# A nanobody against a LysR-type helix-turn-helix protein

The target is an HTH LysR-type domain-containing protein from Actinomycetes, possibly a single domain of it. The binder is a nanobody, and both chains are numbered sequentially, without antibody numbering.

Target sequence: MSLTALRVFRAVAEQGTFTTAAASLGYTQSAVSRQIAAIERVAGAELLERRRDGVRLTAAGRVVMRCAAVVLDEIDATARELSGLPGEAGTVRLG

Starting nanobody: QVQLQESGGGLVQPGGSLRLSCAASGLIFSYEAMGWFRQAPGKEREFVAMISSDGDITDYADSVKGRFTISRDNGKNTVYLQMDSLKPEDTAVYYCAAFFLVGGRRPIEEDIDSWGQGTQVTVSS

Modelled complex:
């Protein structure tokens, strides 16, 4: 399970469709679909389901989204700490 | 182990005001959208208000729009519902809810991953 897959999963939920998530990330729709398929395979369950009003999170999707929140929050905190180190000239990126 | 604890309910006369609070723990509050639902006696639980994780998106049921204001303080992991111009029909148990906002859409009950215990609001003449 990659940080990219977690960020893609969060973007699909936030945007509500695969198409708008792909646009917001600068990815193709097929790349977004592959990342969602990969994380669902690792989870052993569907994380999203299509409804007439767009995508919704499944019960498993809500579990993984909470996990994603913890992981991404920790990564962001680490990046901020690294950016505060003496002698750094630019932004430090993780993942 | 997510915990949502409401406070601020009570008895108030019509036209009065109350401020509900909901303190959250066991979640990354800055990643969670928050909302309020209410259940009047003999009725189904209904949506009242929601606020996105960063506070930029709010939504209100038509019946409370202009009278209720939802807000959040991410430093205190707390969401608030300021209720003004209260009416007898606002009498209900009010529930705090945490959820992940999907497509900016108003949540339904099956979207909610955590509920508070509820706080009673009674508006009587």
């Amino acid at each position: 399970m990659s940080l990219t897959a977690l960020r893609v999963f969060r973007a699909v939920a936030e945007q509500g469709t695969f198409t708008t998530a792909a646009a917001s990330l600068g990815y193709t729709q097929s790349a977004v679909s592959r990342q969602i398929a990969a994380i669902e395979r690792v989870a052993g369950a569907e994380l999203l389901e299509r409804r007439r009003d767009g995508v919704r999170l499944t019960a498993a999707g809500r579990v993984v989204m909470r996990c994603a929140a913890v992981v991404l929050d920790e990564i962001d905190a680490t990046a901020r700490e690294l950016s505060g180190l003496p002698g750094e000239a630019g932004t430090v990126r993780l993942g | 182990q997510v915990q949502l604890q409401e406070s601020g309910g009570g008895l108030v006369q019509p036209g009065g005001s109350l401020r509900l609070s909901c303190a959250a723990s066991g979640l990354i509050f800055s990643y969670e959208a928050m909302g309020w639902f209410r259940q009047a006696p003999g009725k189904e639980r209904e949506f009242v208000a929601m606020i996105s994780s960063d506070g930029d998106i709010t939504d209100y049921a038509d019946s409370v729009k202009g009278r209720f204001t939802i807000s959040r303080d991410n430093g205190k992991n707390t969401v608030y519902l300021q209720m003004d111009s209260l009416k007898p029909e606002d009498t209900a148990v009010y529930y705090c809810a945490a959820f992940f906002l999907v497509g900016g859409r108003r949540p339904i009950e099956e979207d909610i991953d955590s509920w508070g215990q509820g706080t009673q609001v009674t508006v009587s003449s």

The site spans two helical stretches of the target, Arg10 to Gln15 and Arg62 to Asp76, and a loop and strand from Asp53 to Leu57. Initially, the nanobody's CDR1 lays Ile28 and Tyr31 against the later stretch, while CDR3 crosses the site with Phe100, Val102, Gly103, Arg105 and several acidic residues. All structures and binding effects here are computed, and however plausible, none has been measured.

Mutations always refer to the nanobody, and each variant is built on and compared with the best design so far.

## The CDR3 turn

As far as binding the target goes, Gly103Asn is predicted to be detrimental. Gly103 makes a backbone hydrogen bond to target Ala13. Asn keeps it, adds one to Glu14 and touches Gly16, while the binder's Arg105 stops resting against target Asp53. These contacts do not clearly explain the decline, and the glycine stays.

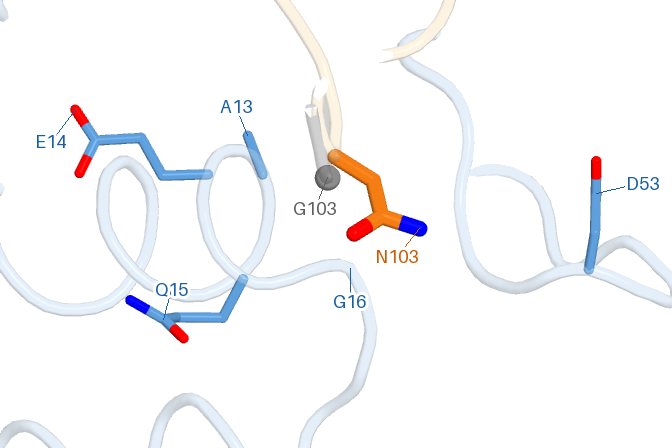
Gly103Asn beside target Ala13, Glu14 and Gly16, with the old side chain gray, the new one orange and target residues blue. In every panel, a dashed line is a polar contact in that particular model; the text goes by what most predictions agree on, which may be fewer bonds.

Gly103Glu/Gly104Ser is evaluated next, and the result is a far looser predicted binder. The glycines lie by target Ala13 and Glu14, but the variant cannot be placed reliably on the target. Repulsion from Glu14 or lost flexibility in the turn could be responsible. Neither mutation is kept.

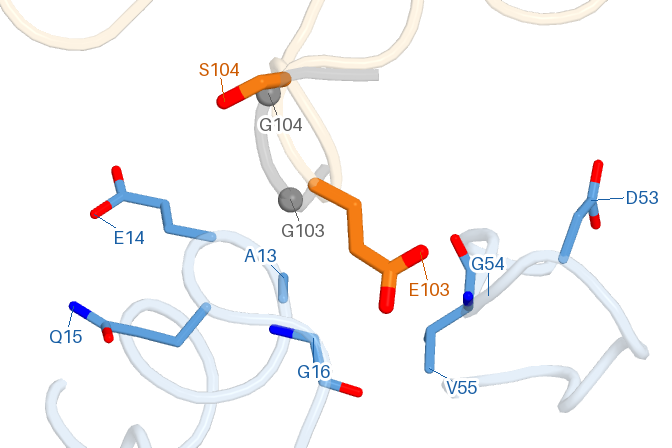
Gly103Glu/Gly104Ser near target Ala13, Glu14, Gln15 and Gly16.

## The CDR1 patch and the middle of CDR3

With the starting design as the baseline, Ile28Pro/Ile108Ala raises predicted affinity. Pro28 covers the same target residues as Ile did, Ala69, Val70 and Asp73, while Ala108 gives up a faint contact with Arg56. The binder's Tyr31 gains contacts with target Arg10 and Asp76, and its Phe100 reaches Ala69, although salt bridges to Arg66 and Arg56 disappear. Proline may stiffen CDR1 in a useful shape, but the credit cannot be divided. Both mutations are carried forward.

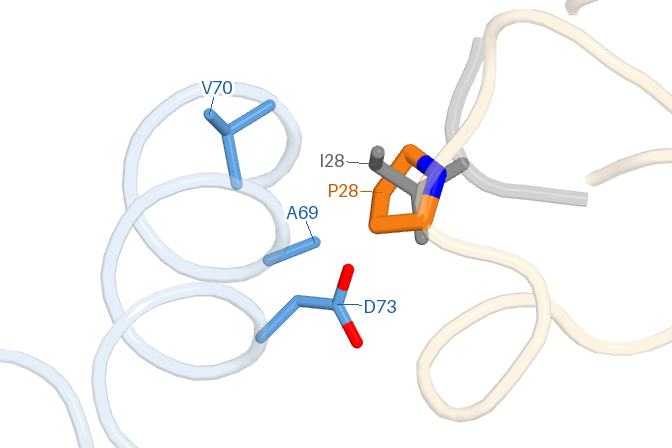
Ile28Pro against target Ala69, Val70 and Asp73.

With Pro28Phe/Asp111Trp, predicted binding suffers badly. Pro28 sits against the target helix, and Asp111 now forms a salt bridge with target Arg62. Their aromatic replacements leave no dependable model of the complex. Crowding at the helix, loss of the charge pair or both may be the cause, and the variant is dropped.

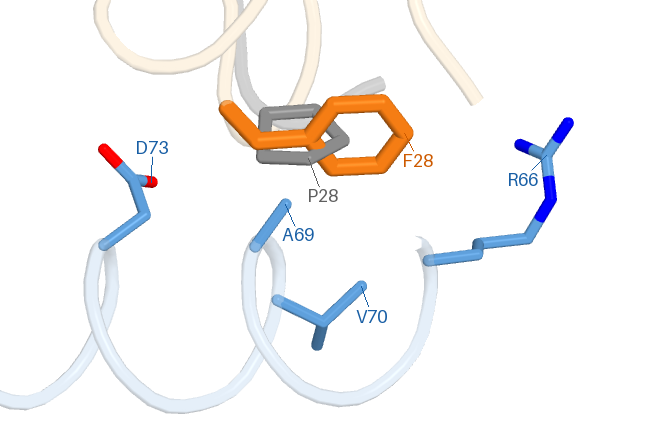
Pro28Phe near target Arg66, Ala69, Val70 and Asp73.

For binding the target, Pro28Trp/Arg105Gln is predicted to be severely detrimental, and no trustworthy arrangement emerges. Trp may be too large for the surface at target Ala69 and Val70. Gln also replaces the long side chain that hydrogen bonds to the backbone of target Asp53 and Val55. Either could matter, and both are discarded.

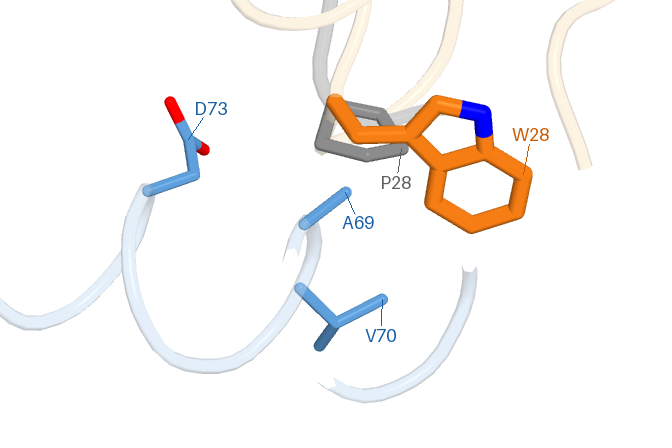
Pro28Trp with target Ala69, Val70 and Asp73.

## The charged contacts and their neighbors

The mutation under evaluation is Asp113Glu, and it yields a tighter predicted binder. Asp113, late in CDR3, pairs with target Arg66. Glu keeps that salt bridge, lies against the same arginine and also pairs with Arg62. The charge is unchanged, so the extra methylene probably supplies the reach to serve both arginines. This becomes the best design so far.

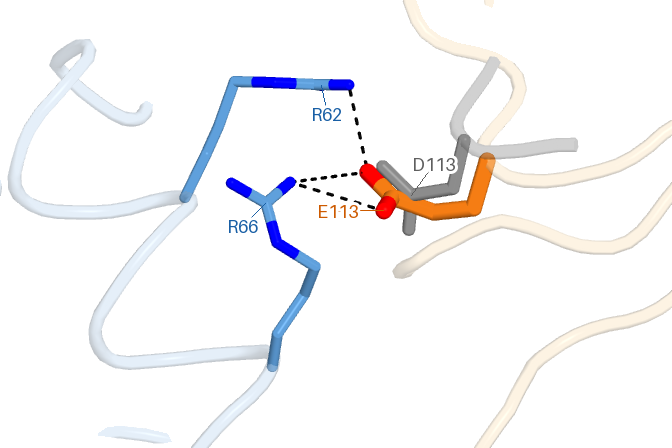
Asp113Glu with target Arg62 and Arg66.

Against that baseline, Arg105Val lowers predicted affinity. Arg105 hydrogen bonds to the backbone of target Asp53 and Val55, whereas Val only grazes Asp53. The mutation removes a positive charge from beside target Arg56, which now pairs with the binder's Asp111, but this apparently fails to repay the lost hydrogen bonds. Arg105 stays.

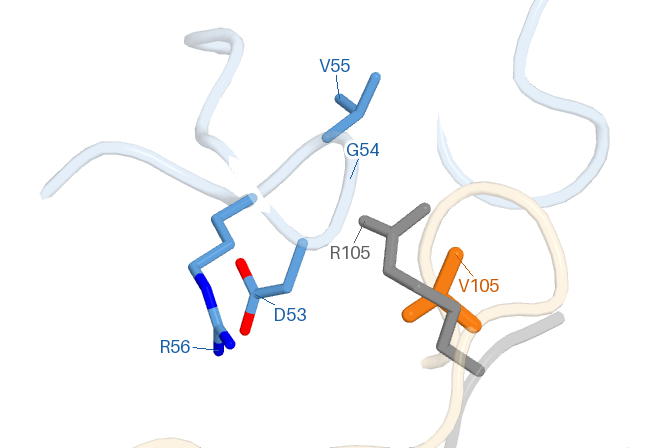
Arg105Val beside target Asp53, Gly54, Val55 and Arg56.

In the case of Tyr31Val/Val102His, modelled binding suffers greatly, and the binder's position becomes uncertain. Tyr31 spreads across target Arg10, Ala69, Leu72 and Asp73 and hydrogen bonds to Asp76, a reach Val cannot match. Val102 nestles against target Val55, Arg56 and Leu57, where a larger, polar His may fit poorly. Their separate costs are unknown, and neither mutation is retained.

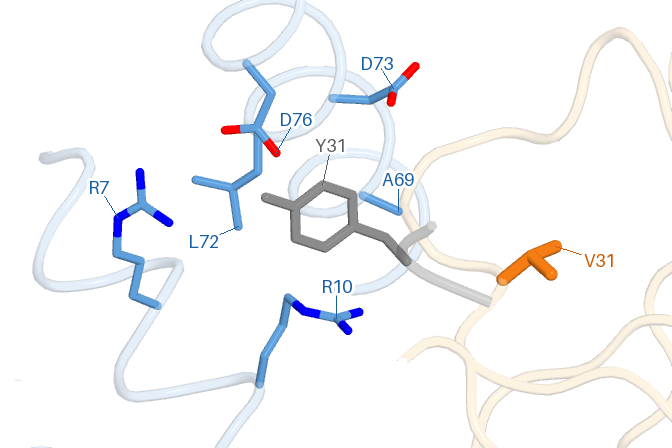
Tyr31Val, with the variant laid onto the earlier design's pose, near target Arg10, Ala69, Leu72, Asp73 and Asp76.

As far as predicted binding goes, Phe100Tyr/Glu113Asp is detrimental. Tyr100 meets target Met65, Arg66 and Ala69 just as Phe does, but Asp113 loses the salt bridges to Arg62 and Arg66 and only brushes the latter. Undoing the earlier lengthening at 113 could account for the decline, leaving the effect of the new hydroxyl unresolved. The variant is set aside.

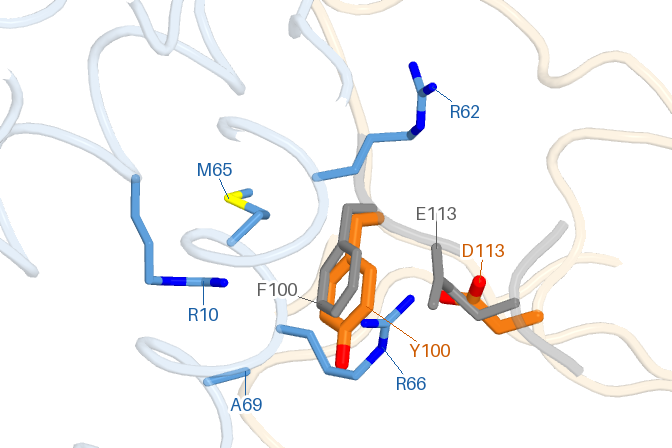
Phe100Tyr/Glu113Asp with target Arg62, Met65, Arg66 and Ala69.

Next comes Ile112Val/Glu113Tyr, which gives a much looser predicted binder. Position 112 has no lasting contact with the target in either form. Tyr113 leans on target Arg66 but cannot form salt bridges with it or Arg62, and the binder's Phe100 and Val102 lose contact with Ala69 and Arg56, respectively. The missing charge is the likeliest cause, though Val112 could affect the loop's shape. Both are rejected.

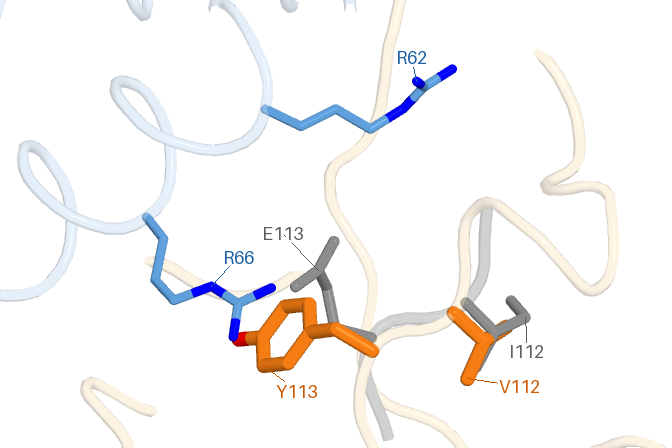
Ile112Val/Glu113Tyr near target Arg62 and Arg66.

Relative to the best design so far, Asp111Phe lowers computed affinity. A salt bridge with target Arg62 gives way to simple contact with the ring, and the binder's Arg105 loses its hydrogen bond to the backbone of target Asp53. The ring seems a poor trade for the charge, and its bulk may disturb the loop. Asp111 remains.

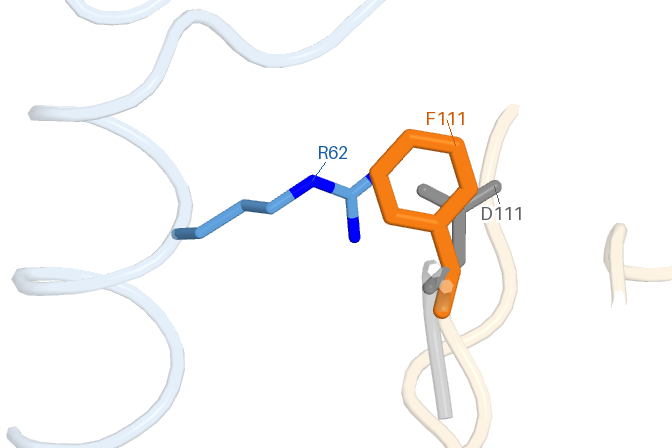
Asp111Phe beside target Arg62.

## Nonpolar and aromatic contacts across the site

With Phe100Met, predicted binding is essentially unaffected. Met keeps the contacts with target Met65 and Arg66 and exchanges Ala69 for Arg62, suggesting that a flexible nonpolar chain can replace the ring. The binder's Ser53 gains hydrogen bonds to target Arg10 and Glu14, while Pro28 loses contact with Val70 and Asp111 loses its salt bridge. These shifts appear to cancel, and Phe100 is retained.

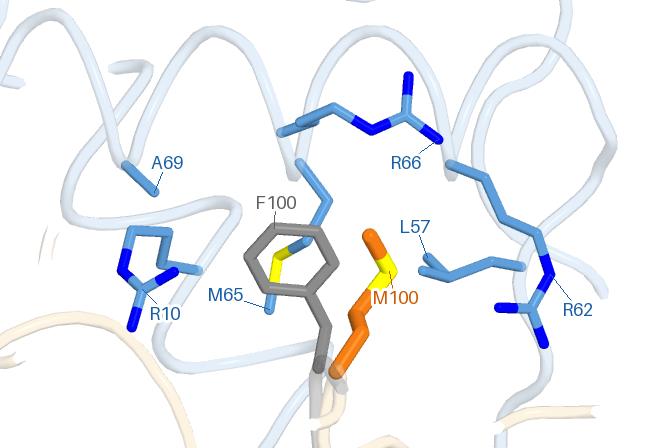
Phe100Met among target Arg62, Met65, Arg66 and Ala69.

Where binding the target is concerned, Glu32Tyr/Leu101Tyr is predicted to be beneficial. Leu101 only skims target Ala13 and Glu14, whereas Tyr101 settles against Glu14. In CDR1, Glu32 has no persistent partner by now, and Tyr32 lightly touches target Arg66 and Ala69. Some neighboring contacts fade, including a backbone hydrogen bond from the binder's Gly104 to Glu14. The rings may cover the surface better, but neither is tested alone. Both are carried forward.

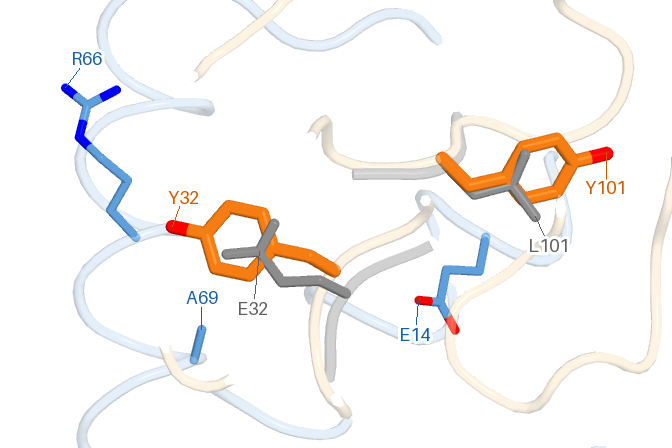
Glu32Tyr/Leu101Tyr with target Glu14, Arg66 and Ala69.

When Asp111Thr is evaluated, the result is about as tight a predicted binder as the best design so far. In this background Asp111 hardly reaches target Arg62, so there is no salt bridge to lose. Thr rests against that arginine, while the binder's Glu113 lies less closely along Arg66. The small size of Thr, or the changed background, may explain why it fares differently from Phe. It is not adopted.

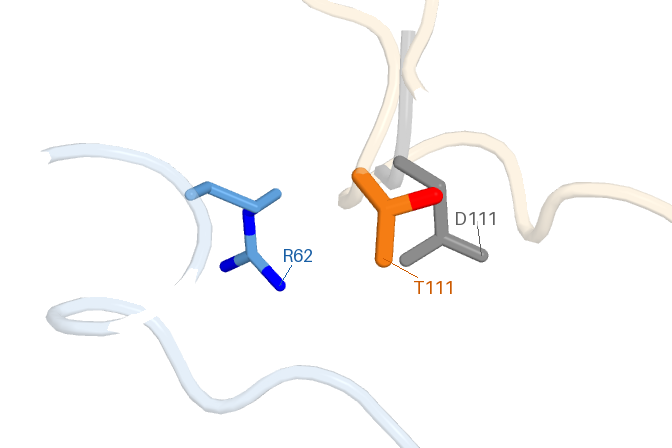
Asp111Thr next to target Arg62.

Gly103Tyr keeps predicted affinity near the baseline. Gly103 now makes backbone hydrogen bonds to target Ala13 and Glu14. Tyr keeps the first and lays its ring along Glu14, Gln15 and Gly16, while the binder's Phe100 gains contact with Leu57 and its Ile112 a backbone hydrogen bond to Arg62. There is evidently room for a side chain here, so bulk alone seems not to explain the Asn result. With no net gain, glycine stays.

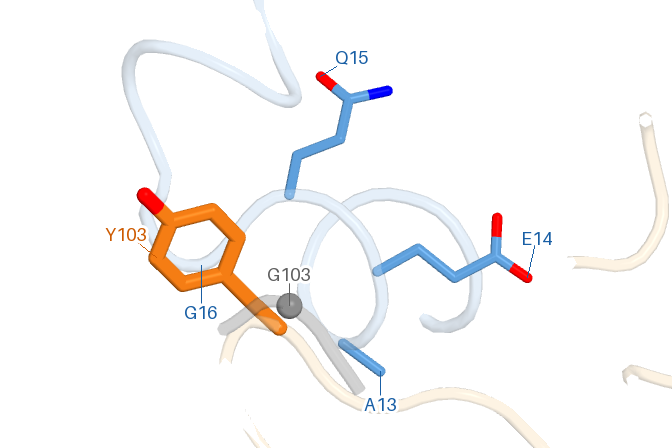
Gly103Tyr along target Ala13, Glu14, Gln15 and Gly16.

On the matter of Pro28Ser/Phe100Tyr, predicted binding suffers heavily, and no reliable complex is obtained. Ser puts a small, polar, less constrained residue against target Ala69 and Val70, while Tyr adds a hydroxyl near Met65 and Arg66. Tyr100 held its contacts in the earlier variant, which casts suspicion on Ser28 without isolating it. Neither is kept.

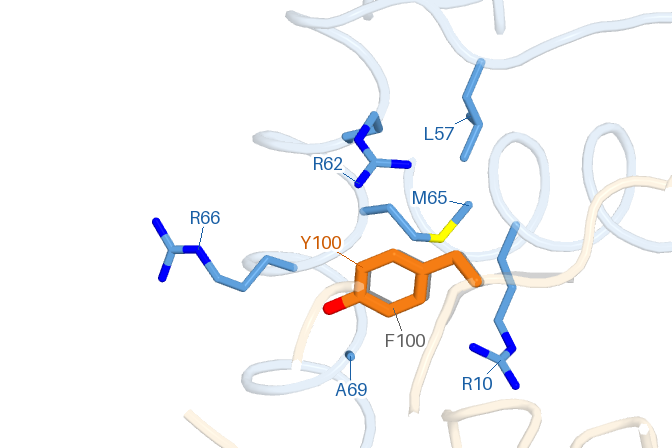
Phe100Tyr near target Arg62, Met65, Arg66 and Ala69.

## The whole interface

The best design overall carries Ile28Pro/Glu32Tyr/Leu101Tyr/Ile108Ala/Asp113Glu. It is predicted to bind far better than the start, and its interface is modelled with confidence.

Final nanobody: QVQLQESGGGLVQPGGSLRLSCAASGLPFSYYAMGWFRQAPGKEREFVAMISSDGDITDYADSVKGRFTISRDNGKNTVYLQMDSLKPEDTAVYYCAAFFYVGGRRPAEEDIESWGQGTQVTVSS

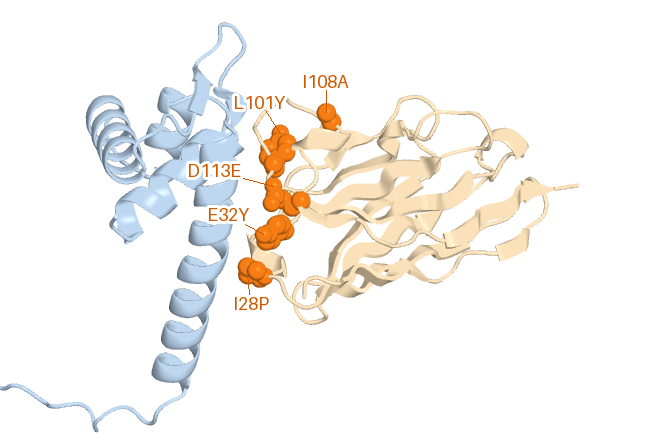
The final complex, with the target pale blue, the binder pale orange and side chains that differ from the start as orange spheres.

In CDR1, the predictions favor a compact nonpolar residue such as Pro28 against target Ala69, Val70 and Asp73, with Tyr31 spanning Arg10, Leu72 and Asp76. In CDR3, they favor Phe or Met at 100 against target Met65 and Arg66, Val102 against Val55 and Leu57, and Gly or Tyr at 103 with its backbone bonded to Ala13. Tyr101 against target Glu14 is favored together with Tyr32.

The clearest single preference is for Glu113, long and acidic enough to engage both target Arg62 and Arg66. Arg is preferred to Val at 105, although its backbone hydrogen bonds are absent from the final model, and position 111 accepts Asp or Thr.

The predictions argue against Asn at 103, Phe at 111, and shortening or neutralizing Glu113. Aromatics or Ser at 28, Val at 31, His at 102, Glu at 103 and Ser at 104 also call for caution, though each fares badly only in combination with another mutation.